The anti-sigma factor antagonist from Streptomyces posed a problem of mixed chemistry. Its largely helical binding site set hydrophobic side chains among polar and charged ones, so a binder had to cover the greasy surface without burying polar groups that lacked a partner.

Target sequence: MNDIPREDRPNHLSVQPRVVDGVLVVTVEGEIDHDVKDLLNQALLSDDGAPPPRIVADLSGVTFMDSSGINVFVTTHRRVSGAQGWLRIAGAQESVVRLLQLVGIDEIIPCHRTVEEALNA

Starting minibinder, 72 residues: MIDKVLKATEEFIKENPNYRGVLKEIKSEVEKVKAMNLDEKKSEEEVLLVMADKEGPGRDLGLQIMIKAHQQ

Backbone model:
Amino acid sequence: MNDIPREDRPNHLSVQPRVVDGVLVVTVEGEIDHDVKDLLNQALLSDDGAPPPRIVADLSGVTFMDSSGINVFVTTHRRVSGAQGWLRIAGAQESVVRLLQLVGIDEIIPCHRTVEEALNA
Amino acid sequence: MIDKVLKATEEFIKENPNYRGVLKEIKSEVEKVKAMNLDEKKSEEEVLLVMADKEGPGRDLGLQIMIKAHQQ
Repeated sequence: MNDIPREDRPNHLSVQPRVVDGVLVVTVEGEIDHDVKDLLNQALLSDDGAPPPRIVADLSGVTFMDSSGINVFVTTHRRVSGAQGWLRIAGAQESVVRLLQLVGIDEIIPCHRTVEEALNA
Repeated sequence: MIDKVLKATEEFIKENPNYRGVLKEIKSEVEKVKAMNLDEKKSEEEVLLVMADKEGPGRDLGLQIMIKAHQQ
């Protein structure tokens, strides 16, 4: 039973975590901004798999991202790298790719065109 | 890269008098990262975290600084 009122949950972002061969794949749809930062963070922390944590962020459905998304991904990258794991980004659209490249995140967090490529990297 | 970030930060301080306080904080934090003598990749990661942990106008200015540093 959900005790949290519906109007308190952001509805412009959808996140669907799933585990594929020990890898947490988080499919993200919508807009990443400050209002949904905690929702995205919680999805990226939902890995119940064996250490080390291995995460693919599927951004193929993301139409907008601001600096809140930068914070989430850099923070997640630091966490999983400290636990001998990895974070990879998959399927980011042109506008999101441009932001990631402009701020230098693509030099730190591998970016792949598809989830399949990120899983097999 | 960290010296390019410091150069860009100094330019933003001169160009943005209304944000001088937060920009000087960014400068101080980036100088602390430089003093850690990390390798280039770890230095950039730590600087990105400095910028990403700011809120509001400070975060946007920090990302603009990173963009300018990458263009130098």

Nothing was measured in a lab: every structure and outcome was computed. The binder met the target with its third and fourth helices. Each candidate was made from the best design so far and compared with it, and edits were carried forward only where stated.

## Candidate 1: Met66Leu

The binder's Met66, in helix 4, only grazed target Leu102 and Val103. In the Met66Leu variant, the predicted interaction was about the same. Leucine remained just as peripheral, which probably explained the tie.

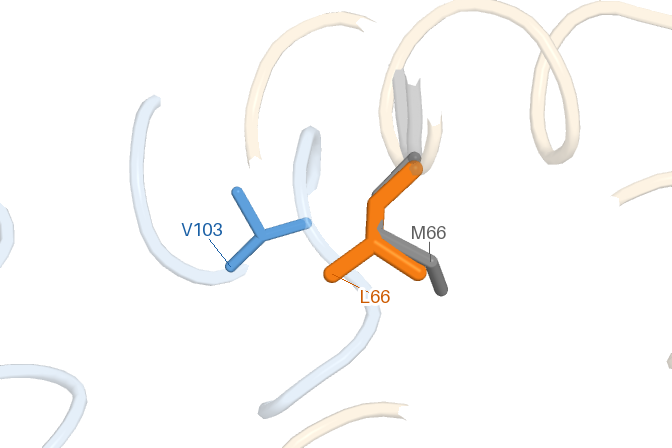
Met66Leu near target Val103, with the old side chain gray, the new one orange and target residues blue. The close-ups each come from a single predicted structure, whose polar contacts are dashed; a bond that most other predictions lack is treated as absent in the text.

## Candidate 2: Leu49Tyr

In helix 3, Leu49 rested against target Val74 and Arg78. With Leu49Tyr, the modelled interface was far better, and the edit was kept. Tyrosine retained both contacts and hydrogen-bonded to target His77, which lost its bond to binder Glu45. The ring likely supplied a broad packing surface while carrying its hydroxyl to a polar partner.

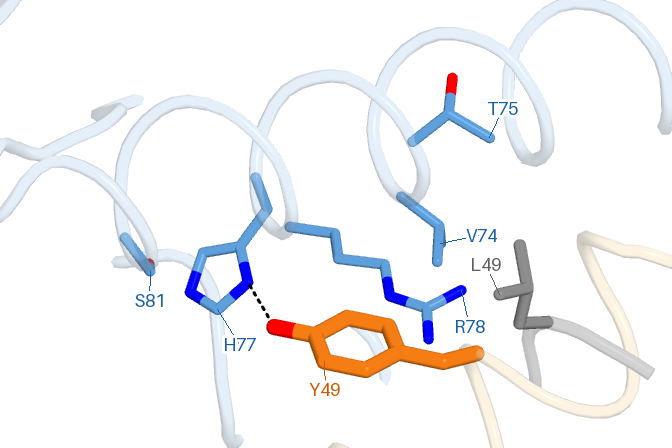
Leu49Tyr with target Val74, His77 and Arg78.

## Candidate 3: Glu45Asp

Glu45, in helix 3, lay against target His77 and Ile108. In the Glu45Asp variant, predicted binding was far weaker than in the best design so far. Aspartate kept only the Ile108 contact, while binder Tyr49 settled against His77. Since the charge was unchanged, the shorter reach was the likely cost.

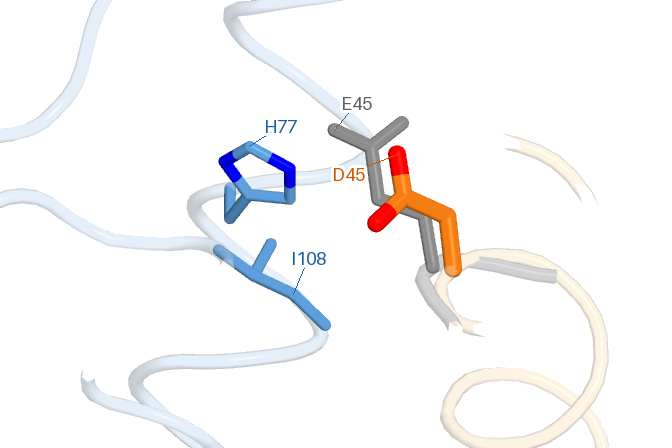
Glu45Asp with target His77 and Ile108.

## Candidate 4: Glu44Leu+Asp60Thr

Glu44, in helix 3, touched target Ile108 and sat near the similarly charged target Glu107. Asp60, in helix 4, hydrogen-bonded to target Ser67. Carrying Glu44Leu+Asp60Thr, the binder was expected to attach more firmly, and both edits were kept.

Leu44 nestled against target Glu107 and Ile108, Thr60 had no steady contact, and binder His70 gained a hydrogen bond to Glu107. Relief of charge repulsion was a plausible cause, though neither edit was tested alone.

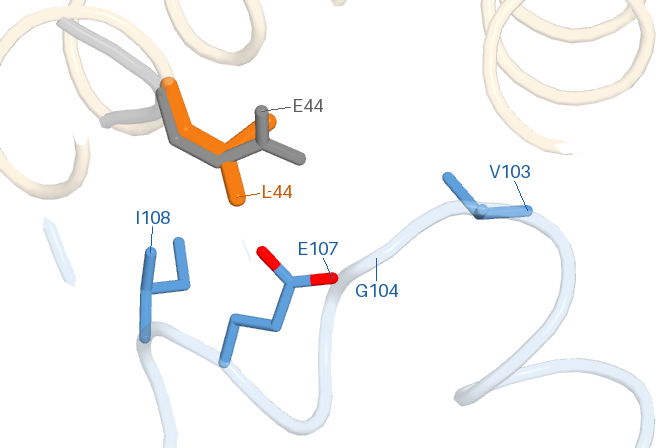
Glu44Leu with target Glu107 and Ile108.

## Candidate 5: His70Val

His70, in helix 4, touched target Leu102, Val103 and Gly104 and hydrogen-bonded to target Glu107. The sequence containing His70Val was predicted to bind more loosely. Valine only skimmed the target from Gln101 to Gly104, suggesting that histidine's reach and polar ring both mattered.

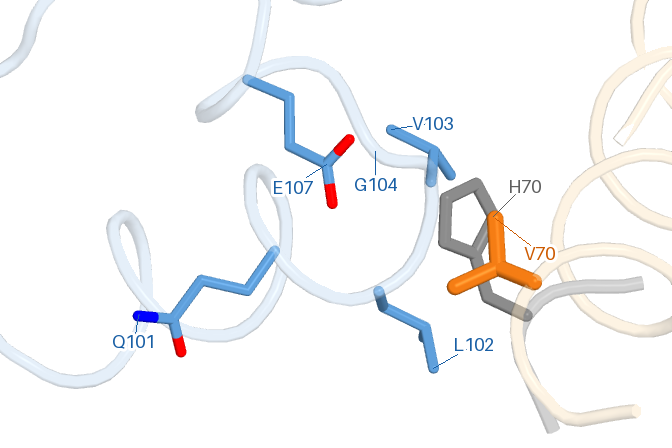
His70Val with target Leu102, Val103, Gly104 and Glu107.

## Candidate 6: Arg59Val+Leu63Val

In helix 4, Arg59 touched target Asn71 and lay near another positive charge, target Lys37. Leu63 met target Ser67, Ile70 and Val103. In the Arg59Val+Leu63Val variant, the computed interaction was strengthened, and both edits were kept.

Val59 contacted target Ser67 and Asn71, while Val63 retained Ser67 and Ile70. Binder Thr60 gained a hydrogen bond to Ser67, and binder Met66 closed onto Val103. Less repulsion and smaller side chains may have let the helix settle, but the two edits' contributions could not be separated.

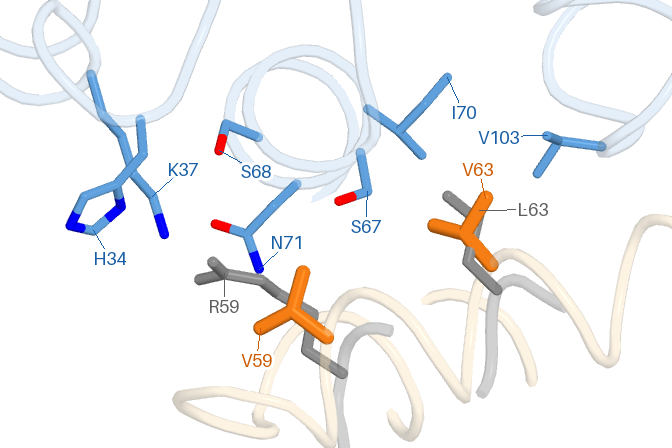
Arg59Val+Leu63Val with target Lys37, Ser67, Ile70, Asn71 and Val103.

## Candidate 7: Leu48Asn

Leu48, in helix 3, sat against target Ile105 and Ile108. With Leu48Asn, the modelled interface was far worse. Asparagine reached only Ile108, and its polar amide was probably ill suited to these isoleucine side chains, which offered no hydrogen bonds to replace those with water.

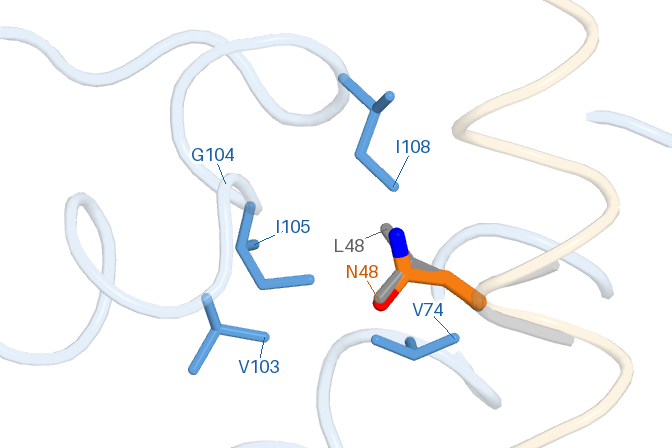
Leu48Asn with target Val74, Ile105 and Ile108.

## Candidate 8: Asp53Glu+Val59Thr

Asp53, in helix 3, formed a salt bridge with target Arg78, and Val59 touched target Ser67 and Asn71. In the Asp53Glu+Val59Thr variant, predicted binding was about as strong as before. Glutamate preserved the bridge, threonine kept only Ser67, and binder Ala52 lost its backbone hydrogen bond to Asn71. Conserving charge at one position and shape at the other apparently sufficed.

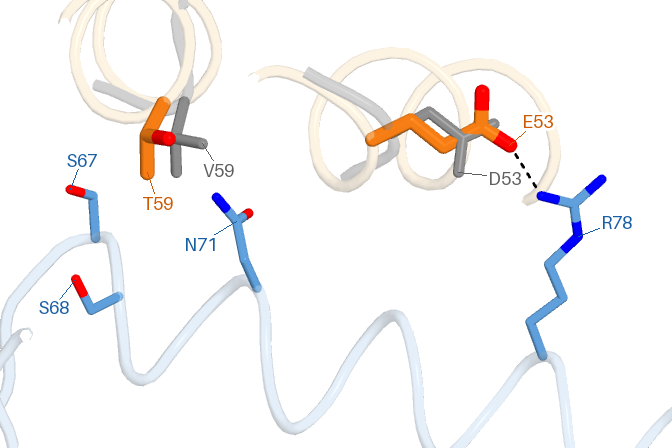
Asp53Glu+Val59Thr with target Ser67, Asn71 and Arg78.

## Candidate 9: Lys41Met+Met66Gln

Lys41, in helix 3, brushed target Glu107 and Ile108, while Met66 leaned on target Val103. Carrying Lys41Met+Met66Gln, the binder was expected to attach far less firmly.

Met41 made no steady contact, and Gln66 made only glancing ones. The binder shifted, bringing its Phe12 against target Ser95, Arg98 and Leu99. Its Leu44 and Leu48 left target Ile108, and its Tyr49 left target Val74. That lost packing likely hurt, although either edit could have caused it.

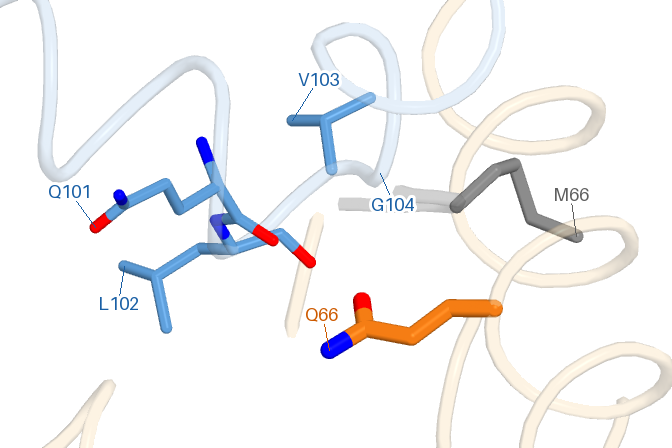
Met66Gln near target Gln101 to Gly104, with the old binder laid onto the new pose.

## Candidate 10: Leu48Val+Val63Ile

Leu48 contacted target Ile105 and Ile108, and Val63 contacted target Ser67 and Ile70. The sequence containing Leu48Val+Val63Ile was predicted to bind far more loosely.

Both positions kept their partners, with Val48 adding target Val74 and Ile63 adding target Val103. However, binder Val59 lost target Asn71, and binder His70 lost target Leu102 and its bond to Glu107. The new shapes may together have unseated their neighbours despite the local gains.

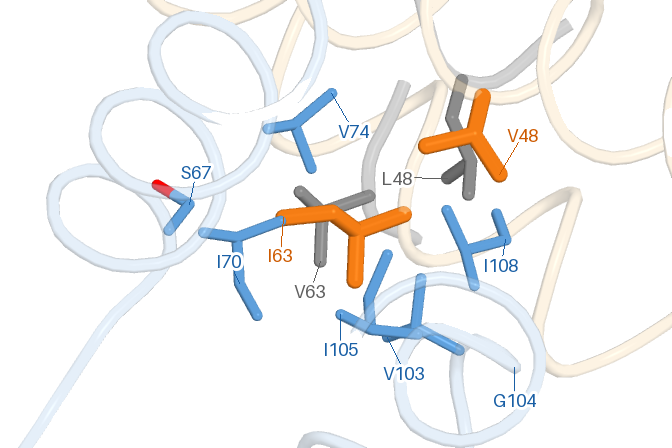
Leu48Val+Val63Ile with target Ile70, Val74, Val103, Ile105 and Ile108.

## Candidate 11: Lys41Arg

Lys41 scarcely reached target Glu107 and Ile108. In the Lys41Arg variant, the predicted interaction was essentially preserved. Arginine hydrogen-bonded to the backbone of target Ile108, but at the interface's edge, competition from water probably left little net benefit.

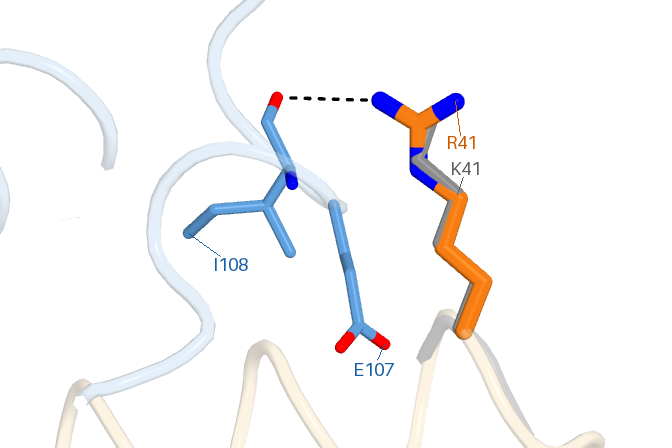
Lys41Arg with target Glu107 and Ile108.

## Candidate 12: Glu45Trp

Glu45 now touched only target Ile108. With Glu45Trp, the modelled interface was far worse. Tryptophan met target His77 and Ile108, but binder His70 lost its bond to target Glu107. Taken with the aspartate result, this suggested a need for a side chain both long and slender.

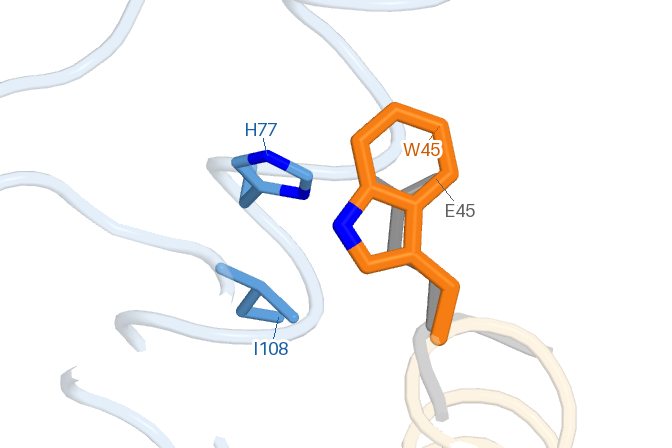
Glu45Trp with target His77 and Ile108.

## Candidate 13: Tyr49Val

Tyr49 lay against target Val74 and Arg78 and hydrogen-bonded to target His77. In the Tyr49Val variant, computed binding was far weaker. Valine retained only Arg78, whose salt bridge passed from binder Asp53 to binder Glu46, and binder His70 lost target Leu102. Valine was probably too small to span this patch.

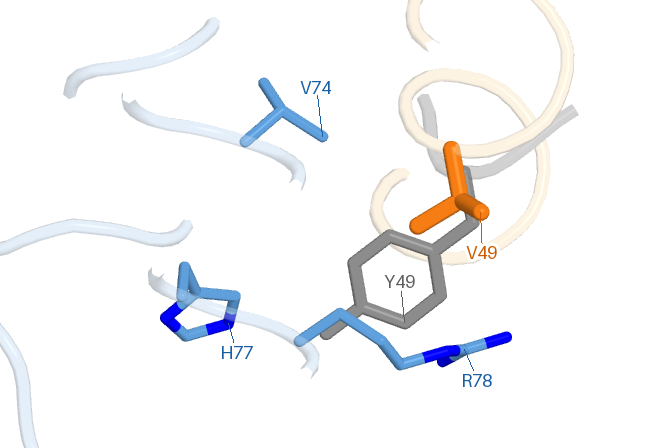
Tyr49Val with target Val74, His77 and Arg78.

## Candidate 14: His70Ile

His70 now touched target Leu102 and Gly104, still hydrogen-bonding to target Glu107. Carrying His70Ile, the binder was expected to attach less firmly. Isoleucine contacted only target Val103. As with valine, a branched hydrocarbon seemed a poor substitute for the polar ring.

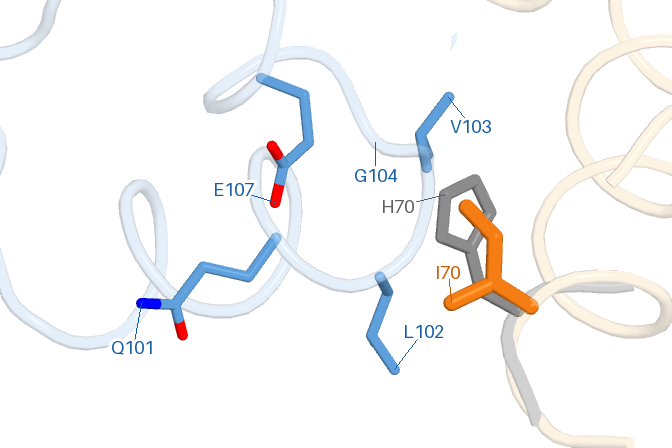
His70Ile with target Leu102, Val103, Gly104 and Glu107.

## Candidate 15: Tyr49Trp+Gln71Tyr

Tyr49 engaged target Val74, His77 and Arg78, while Gln71, in helix 4, grazed target Leu102. The sequence containing Tyr49Trp+Gln71Tyr was predicted to bind about as tightly.

Trp49 met target Thr75 and Arg78 without the His77 bond, and Tyr71 touched Leu102 and hydrogen-bonded to target Arg98. Several other contacts rearranged, including the Arg78 salt bridge, which moved to binder Glu46. Gains and losses may have cancelled, leaving each edit's own effect unknown.

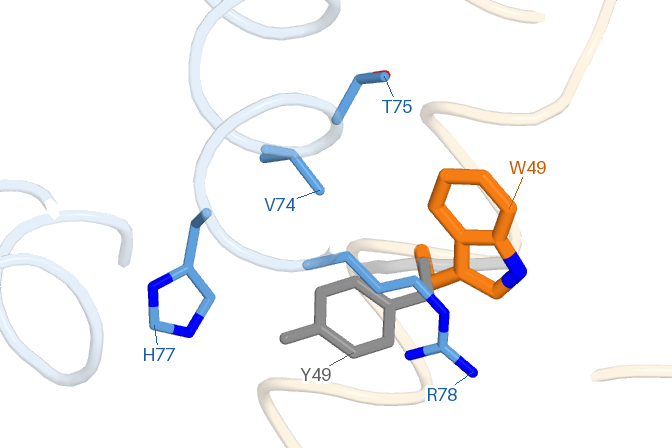
Tyr49Trp with target Val74, Thr75, His77 and Arg78.

## Candidate 16: Met66Leu

Met66, peripheral in the starting design, now rested on target Val103. In this Met66Leu variant, the predicted interaction was greatly weakened. Leucine still touched Val103 and helix 3 gained contacts, but binder His70 lost its bond to target Glu107. Leucine's branching may have mattered only once this position was closely engaged, which would explain the earlier tie.

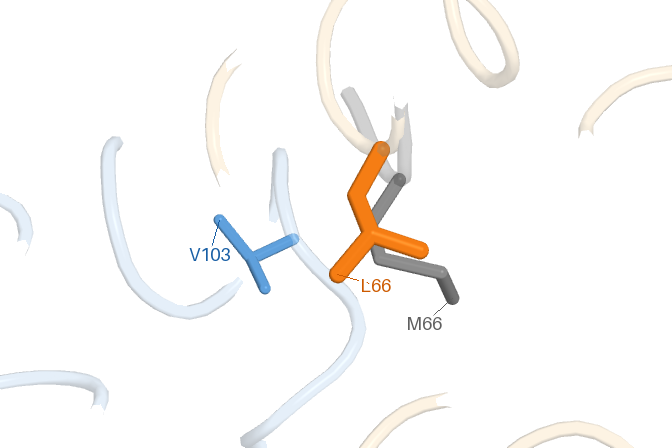
Met66Leu with target Val103.

## Candidate 17: Leu44Phe

Leu44 sat against target Glu107 and Ile108. With Leu44Phe, the modelled interface was worse. Phenylalanine kept both and added target Gly104, but binder Thr60 lost its bond to target Ser67, and binder His70 lost target Leu102. The larger ring may have nudged helix 4 out of place.

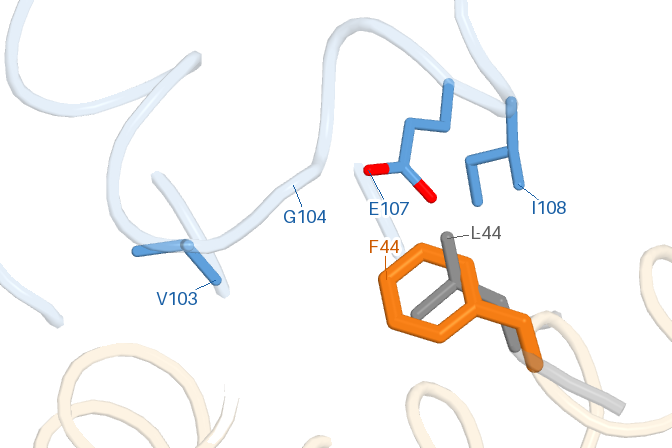
Leu44Phe with target Gly104, Glu107 and Ile108.

## What the predictions favored

The best design overall was candidate 6, which carried Glu44Leu+Leu49Tyr+Arg59Val+Asp60Thr+Leu63Val. Its interface was confidently modelled, and its predicted binding was far better than that of the starting design.

Final sequence: MIDKVLKATEEFIKENPNYRGVLKEIKSEVEKVKAMNLDEKKSLEEVLYVMADKEGPGVTLGVQIMIKAHQQ

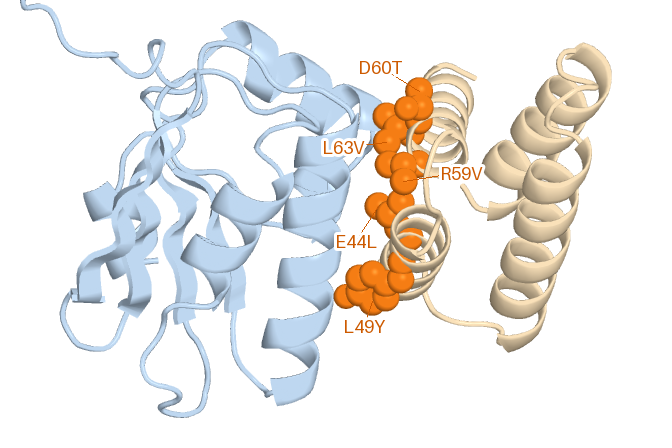
The final complex, with the target pale blue, the binder pale orange and side chains that differ from the start as orange spheres.

On binder helix 3, the predictions favored leucine at 48 against target Ile105 and Ile108, and tyrosine at 49 spanning target Val74, His77 and Arg78. They preferred leucine over phenylalanine at 44, and glutamate over aspartate or tryptophan at 45. Either acidic residue at 53 reached target Arg78.

On helix 4, they favored compact, uncharged residues at 59, 60 and 63 around target Ser67, although these were tested only in paired edits. They also preferred flexible methionine at 66 against target Val103, and histidine at 70 bonded to target Glu107.

The predictions argued against a polar residue at 48, a small one at 49, branched hydrocarbons at 70 and, less certainly, like charges near target Glu107 or Lys37. Extra local contacts often came with weaker predicted binding when hydrogen bonds elsewhere were lost, so each edit had to be judged across both helices.